Mutational analysis of a nanobody directed at a ChrR-like cupin

The target was a ChrR-like cupin domain-containing protein from Pseudomonadota.

Target sequence: MNEMFKAADNAVALKMPLGESLMLKSREIPWQSSDAPGFWVKPLIEDDHQGIRTWLMKVDAGAFSDMHGHSEYEQIYVLEGAFYDQDHEYGPGDFIVRAPGALHTAGSKEGAVVLLFYSPAPTGD

Starting nanobody, numbered sequentially along the chain: QLQLVESGGGLVQAGGSMRLSCAASGSIIDYFFGWHRQAPGKQRELVAAILFENTHYDDSVKGRFTISRDNTKNTVYLQMNSLKVEDTAVYYCARLDADPPARAYWGQGTQVTVSS

Predicted structure:
């Protein structure tokens, strides 16, 4: 089983593999604080060279982040609780995709856990 | 290390105009920038934000303030027209790294005082 899948050595997050499959037991990794109060992160993939990030994010009840945006595509899948932005509230199984540069708020009234995927925007600058 | 330096503040009569500048020590392309303000006894609030061609304004300044940028000068601007006494505050430029929505780089602030 694990011969085809390797856990990351000493690293919290994986890099994109070249010719193998990797695995990470995310439940064995502690949540890390962020600079935003009440927003906790658990990086699963962090690959600056490819511009790819996959994170879990936990949002404490009552946490709020004001209007912001990113230069990447952001995909969000809600795993637990409810997560809102300026327009909608999302529950488990809901999926959001944000275009590069799309401005949004982020928060949760009762707490939430989401899966985040970041991928590079097309070069067009 | 990124540095942000605000300039352009000062004293202005109500109804007047003023432009704030935020000079960045590095490229501003691909980064979210916001102008925030803090009046005495109040919490800091987001006034305007820009990323690419997308802008956002607080309702209290819509139609009066315009955020813009010059990527060749690594500078973000806030044009403030039809100024009101309630616009009096320290104005801060910030770059907010988006994920988590947490890491922020702040300027030192520039005072804007609007007299009646």
């Amino acid at each position: 089983m694990n011969e085809m899948f390797k856990a990351a050595d000493n690293a919290v997050a994986l890099k994109m593999p070249l010719g193998e499959s990797l695995m990470l037991k995310s439940r064995e990794i502690p949540w890390q604080s962020s600079d935003a109060p009440g927003f906790w992160v658990k990086p699963l993939i962090e690959d600056d060279h490819q511009g790819i990030r996959t994170w879990l994010m936990k949002v404490d009840a009552g946490a709020f982040s004001d209007m912001h945006g990113h230069s990447e595509y952001e995909q969000i899948y809600v795993l637990e609780g409810a997560f809102y932005d300026q327009d909608h509230e999302y529950g488990p199984g809901d999926f959001i995709v944000r275009a590069p540069g799309a401005l949004h708020t982020a928060g949760s009234k009762e707490g939430a856990v989401v899966l985040l995927f970041y991928s590079p925007a097309p070069t067009g600058d | 290390q990124l540095q942000l330096v605000e300039s352009g503040g000062g004293l202005v009569q109500a109804g007047g105009s003023m432009r704030l500048s935020c000079a960045a020590s590095g490229s501003i392309i691909d980064y979210f920038f916001g102008w925030h303000r803090q009046a005495p006894g109040k919490q800091r609030e987001l006034v305007a934000a820009i990323l690419f061609e997308n802008t956002h304004y607080d309702d209290s300044v819509k139609g009066r303030f315009t955020i813009s940028r010059d990527n060749t000068k690594n500078t973000v601007y806030l044009q403030m027209n039809s100024l009101k006494v309630e616009d009096t505050a320290v104005y801060y430029c910030a770059r907010l790294d988006a994920d988590p929505p947490a890491r922020a780089y702040w300027g030192q602030g520039t005072q804007v005082t609007v007299s009646s």

All structures and binding outcomes described here were computed, and none was measured.

(1) The first design introduced Pro100Ala into the starting nanobody, which served as the initial reference. This CDR3 proline had rested against target Val41 and Trp55. The mutation appeared detrimental to predicted binding. Alanine could not be placed reliably, but it presumably offered less nonpolar surface and less backbone restraint than the proline ring.

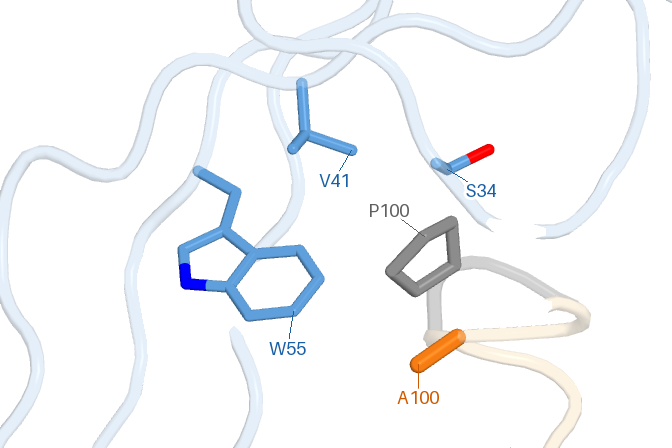
Pro100Ala overlaid on the reference pose, with the old side chain in gray, the new one in orange and target Ser34, Val41 and Trp55 in blue. Only one of the repeated predictions is pictured each time, with dashes for its possible hydrogen bonds; the description keeps to bonds found in a majority of the models.

(2) Pro100Asn exchanged the same proline, beside target Val41 and Trp55, for a polar amide. Predicted affinity diminished relative to the reference. The pose was again uncertain, although the cost of both a nonpolar and a polar replacement suggested that the ring itself mattered.

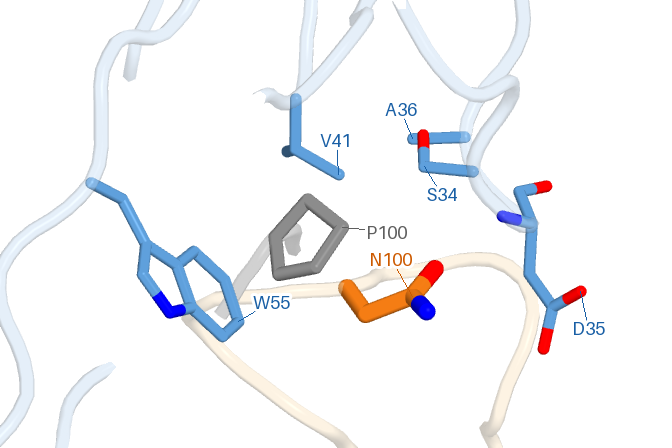
Pro100Asn overlaid on the reference pose, with target Ser34, Asp35, Ala36, Val41 and Trp55.

(3) Leu96Arg/Ala98Asp placed two charges in CDR3, where Leu96 had lacked a stable target contact and Ala98 had lain against target His70. With the pair swapped in, the nanobody ended up a stronger predicted binder and became the reference. Arg96 formed a hydrogen bond to target Ser65, while Asp98 only grazed target Gly69 and His70. Arginine's long, polar side chain may have reached a partner unavailable to leucine, but this comparison could not separate the two mutations.

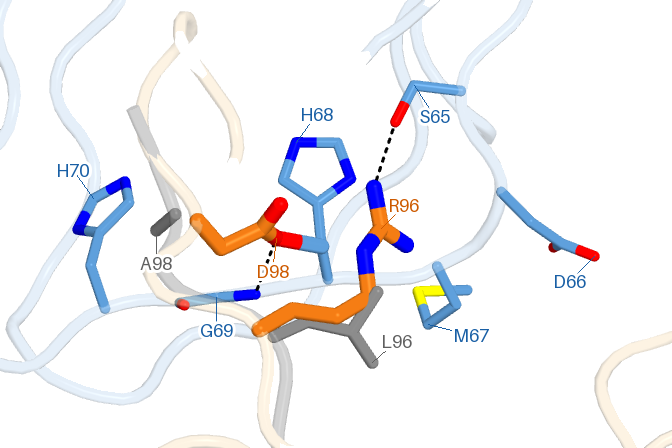
Leu96Arg/Ala98Asp beside the target segment from Ser65 to His70.

(4) Pro101Phe altered a CDR3 proline that had contacted target Ser34, Val41 and Trp55. It left modelled binding about as it was, and the reference was kept. Phenylalanine preserved those contacts, reached target Phe39, Met57 and Leu116, and made a backbone hydrogen bond with target Asp35. The contacts did not explain why this broader nonpolar packing brought no gain.

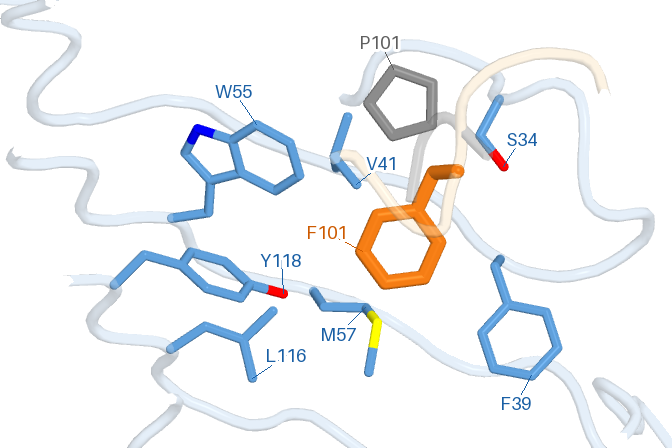
Pro101Phe among target residues including Phe39, Val41, Trp55 and Met57.

(5) Pro101Tyr put a hydroxyl-bearing ring in place of that proline, next to target Ser34, Val41 and Trp55. The design registered a computed improvement and became the reference. Tyr101 lay against target Gln32 and Val41, hydrogen bonding to Gln32 and, through the backbone, to Asp35. Binder Asp98 and Ala104 also gained hydrogen bonds, to target Ser71 and Asp35 respectively. The advantage may have come from the hydroxyl or from the way the whole loop settled in this sequence.

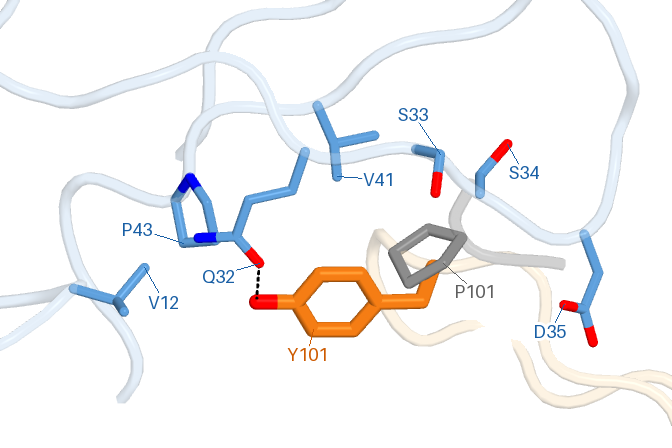
Pro101Tyr with target residues including Gln32, Ser34, Asp35 and Val41.

(6) Leu51Asn changed a CDR2 leucine that had nestled against target Gly69, His70 and Gly101. The mutation appeared severely detrimental to predicted binding. No dependable pose emerged for asparagine. Because glycines leave the backbone exposed, a nonpolar side chain of leucine's shape may have fitted this surface particularly closely.

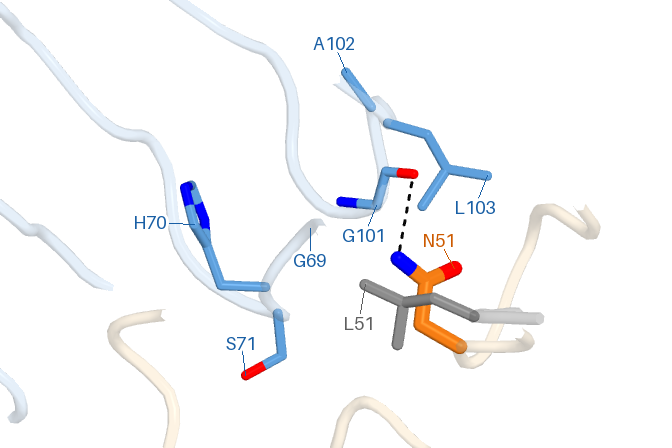
Leu51Asn with the target stretches Gly69 to Ser71 and Gly101 to Leu103.

(7) Asp30Leu removed a CDR1 carboxylate that had only brushed target Ser71. Computed affinity fell below that of the reference. Leucine made fuller contact with Ser71, but binder Tyr101 lost its interactions with target Gln32, and binder Ala104 its hydrogen bond to target Asp35. A hydrophobic group probably gained little beside a polar serine, and the distant losses may have added to the cost.

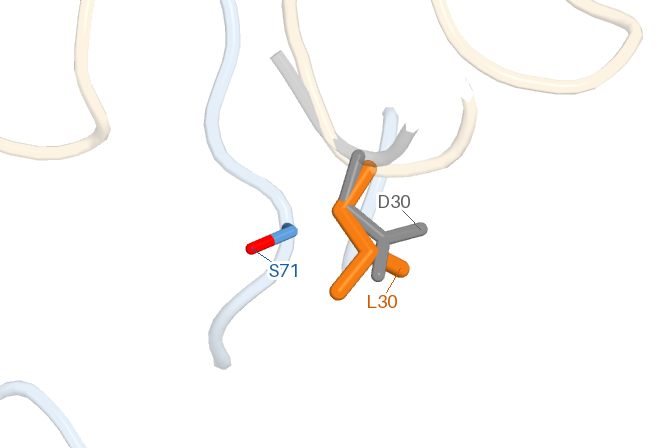
Asp30Leu next to target Ser71.

(8) His56Gly/Tyr101Thr shortened two side chains. His56 in CDR2 had leaned on target Met67, and Tyr101 had engaged target Gln32, Asp35 and Val41. With both in place, the nanobody was predicted to bind much like the reference, which was retained. Gly56 and Thr101 made only glancing contacts. Binder Arg96 traded its bond to target Ser65 for a salt bridge with target Asp35, and a backbone bond to Asp35 passed from binder Ala104 to Pro100. These rearrangements may have offset the lost packing.

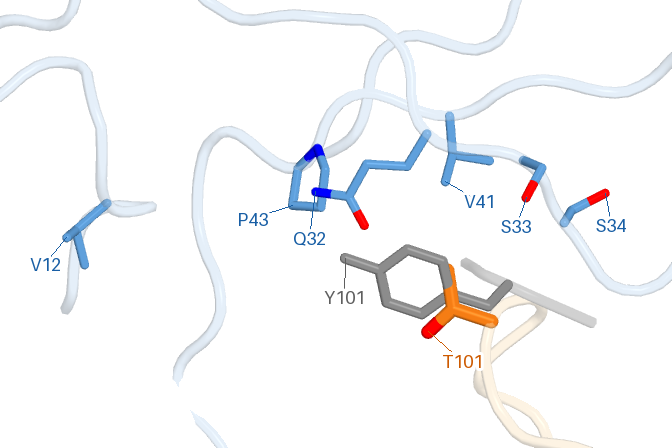
The Tyr101Thr mutation with target residues including Gln32, Ser33 and Val41.

(9) Ala104Tyr enlarged a CDR3 residue whose backbone had hydrogen bonded to target Asp35. Its effect was to strengthen modelled binding, and it was carried into the new reference. Tyr104 itself scarcely met Asp35, while binder Asp98 gained packing against target Ser71 and binder Arg96 lost its bond to target Ser65. These contacts gave no clear explanation, though an indirect effect on the loop was possible.

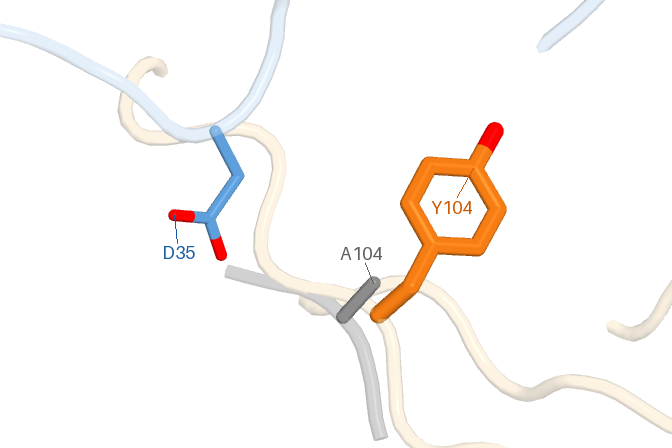
Ala104Tyr near target Asp35.

(10) Phe52Asn replaced a CDR2 ring that had covered target Ser71, Pro100 and Gly101. The result was a predicted regression from the reference. Asn52 held no persistent contact with the target, probably because a short amide could not reproduce the broad face that phenylalanine presented to the proline and glycine.

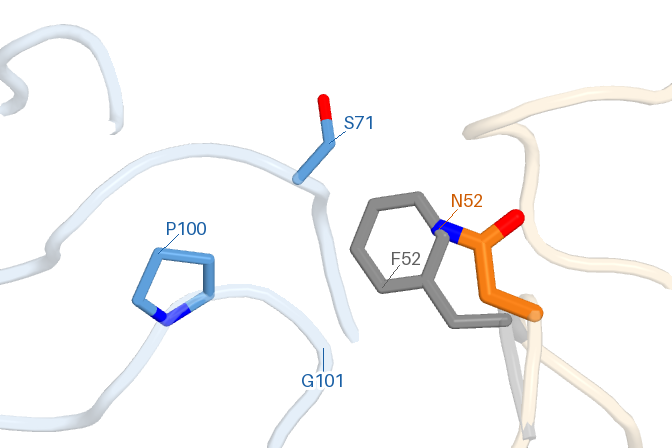
Phe52Asn opposite target Ser71, Pro100 and Gly101.

(11) Arg96Tyr substituted the arginine that, in the current reference, both lay against target His68 and hydrogen bonded to it. The mutation appeared highly detrimental to computed binding. Tyrosine contacted target His68 and His70 but made no hydrogen bond, suggesting that aromatic packing was a poor substitute for a flexible, positively charged donor.

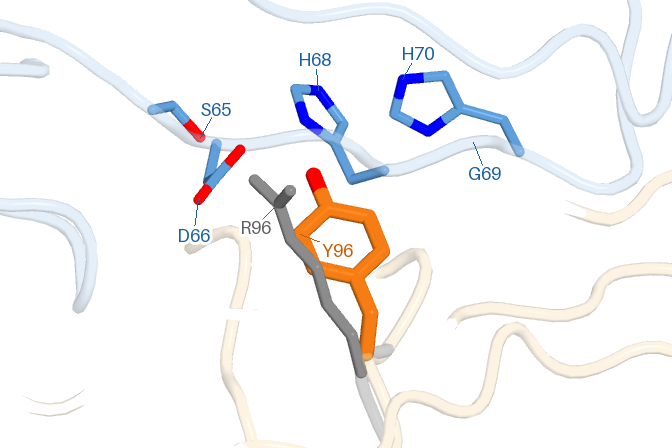
Arg96Tyr with target Ser65, Asp66, His68, Gly69 and His70.

(12) Leu51Tyr brought a larger side chain to the position facing target Gly69, His70 and Gly101. Predicted affinity dropped far below that of the reference. Tyrosine nevertheless kept those contacts, added target Leu103 and hydrogen bonded to the backbone of target Ser71. Meanwhile, binder Asp98 and Pro100 lost their packing against target Ser71 and Tyr118 respectively. The bulky ring may have shifted the nanobody at a site better matched to leucine.

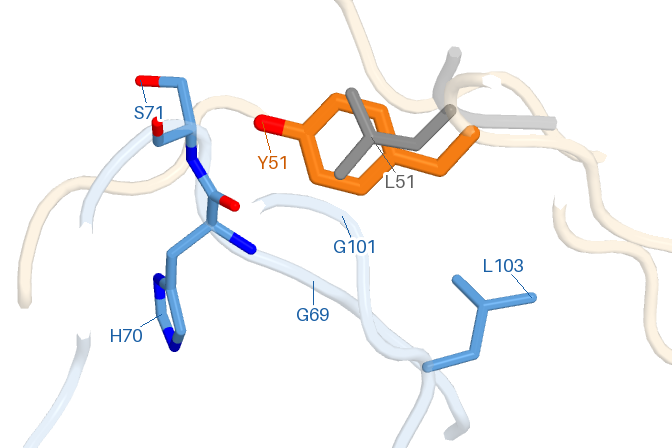
Leu51Tyr with target Gly69, His70, Ser71, Gly101 and Leu103.

(13) Arg96Gln exchanged the arginine bonded to target His68 for a shorter, neutral residue. With glutamine swapped in, the nanobody ended up a weaker predicted binder. Gln96 hardly reached His68, and binder Tyr101 lost contact with target Trp55. Taken with the tyrosine result, this implied that the position depended on arginine's reach, its charge or both.

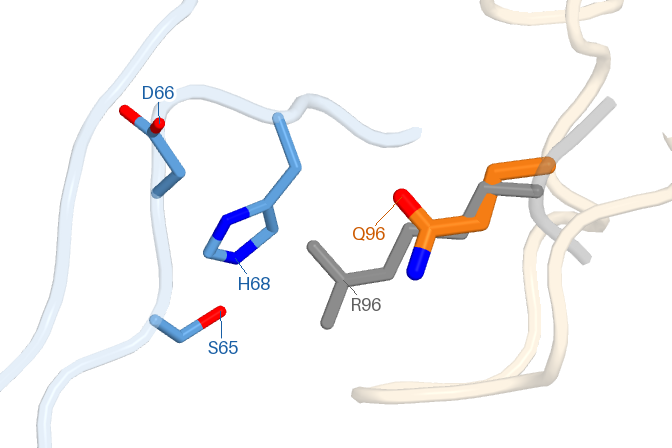
Arg96Gln near target Ser65, Asp66 and His68.

(14) Phe32Leu removed a CDR1 ring that had spanned target Met67, His68 and Leu103. Its effect was to weaken modelled binding. Leucine retained only the His68 contact, so hydrophobicity without the ring's breadth seemed insufficient to cover this patch.

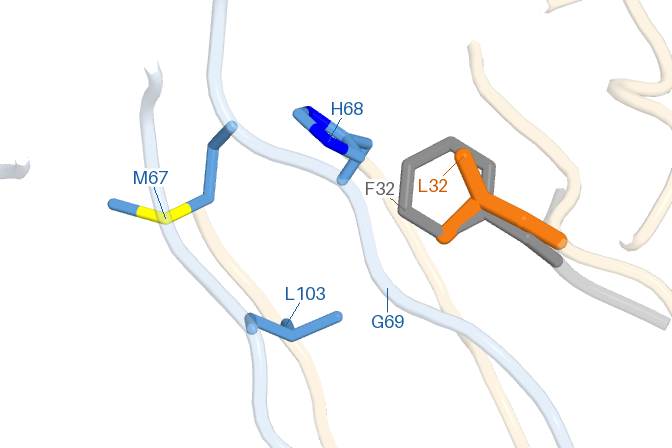
Phe32Leu with target Met67, His68, Gly69 and Leu103.

(15) Tyr101His altered the tyrosine then bonded to target Gln32 and Asp35 and resting on target Val41 and Trp55. The prediction showed essentially no change from the reference, which was kept. Histidine preserved all of these contacts except Trp55, and the backbone of binder Tyr104 gained a bond to target Asp35. The smaller polar ring apparently served much the same function.

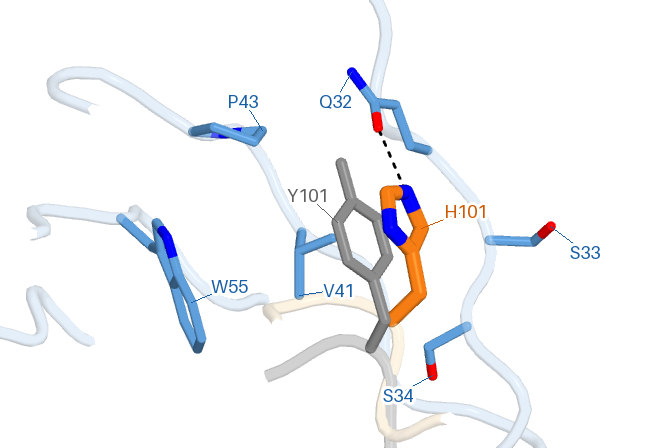
Tyr101His with target residues including Gln32, Val41 and Trp55.

(16) Tyr101Pro returned the starting residue to the position contacting target Gln32, Asp35, Val41 and Trp55. The mutation appeared beneficial to predicted binding, and this design became the reference. Proline sat against target Ser34, Val41 and Trp55, with backbone hydrogen bonds to target Asp35 and Ala36. Binder Arg96 regained its bond to target Ser65, although binder Asp98 lost its hold on target Ser71. Tyrosine had outranked proline when binder position 104 was alanine, so the preference may have depended on Tyr104, or partly reflected variability in the predictions.

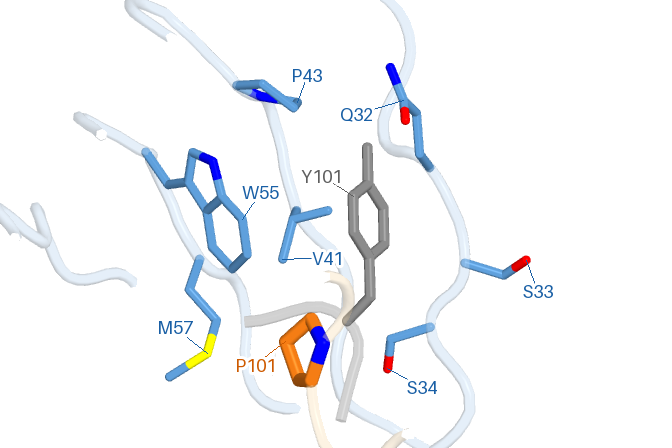
Tyr101Pro with target residues including Gln32, Ser34, Val41 and Trp55.

(17) Phe52Gln placed a flexible amide where the ring had met target Ser71, Pro100 and Gly101. Computed affinity diminished sharply relative to the reference. Glutamine merely skimmed those residues, and a backbone bond to target Asp35 moved from binder Pro101 to Ala102. As with asparagine, the loss of a flat nonpolar face was the likely cause.

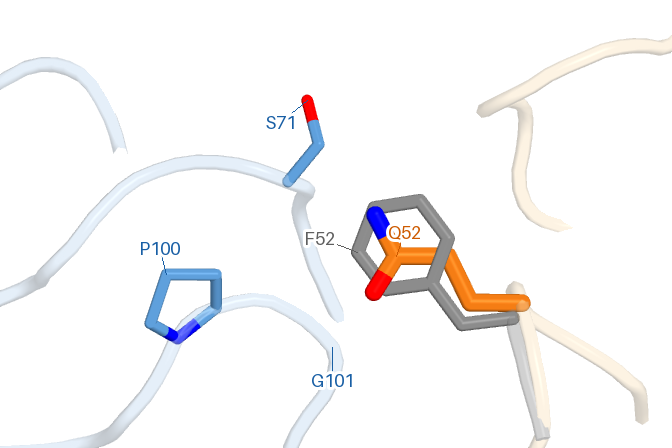
Phe52Gln opposite target Ser71, Pro100 and Gly101.

The best design overall was design 16, which differed from the start by Leu96Arg/Ala98Asp/Ala104Tyr. It ranked far above the starting nanobody in predicted binding, and its interface was modelled with confidence.

Final sequence: QLQLVESGGGLVQAGGSMRLSCAASGSIIDYFFGWHRQAPGKQRELVAAILFENTHYDDSVKGRFTISRDNTKNTVYLQMNSLKVEDTAVYYCARRDDDPPARYYWGQGTQVTVSS

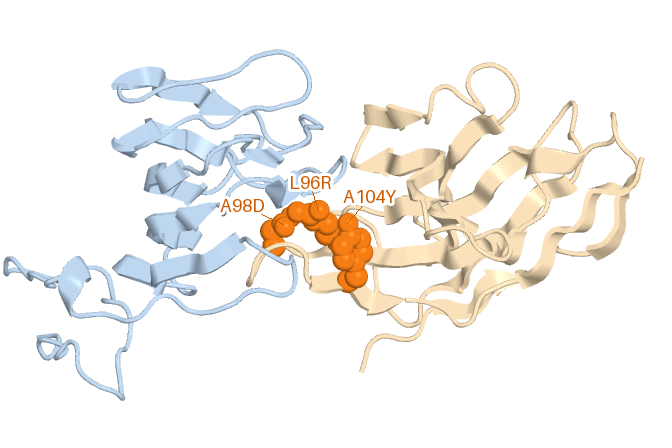
The final complex, with the target in pale blue, the binder in pale orange and the side chains that differ from the start as orange spheres.

Taken together, the predictions favored well-fitted nonpolar side chains against the target loops Met67 to Ser71 and Pro100 to Leu103. On the binder, this meant aromatic rings at positions 32 and 52 and a leucine at 51. In CDR3 they favored proline at 100 and a long, positively charged donor at 96, within reach of target Ser65 and His68. Binder Tyr104 helped for reasons that remained unclear, and Asp98 was never assessed alone. Binder position 101, facing target Val41 and Trp55, tolerated several side chains, with proline preferred alongside Tyr104.

The predictions disfavored amides at binder positions 51 and 52, a bulky ring at 51, a smaller hydrophobe at 32, leucine at 30, and replacement of Arg96 or Pro100. Added contacts alone were a poor guide to predicted affinity, which seemed to depend more on matching the shape and chemistry of each side chain to its part of the target.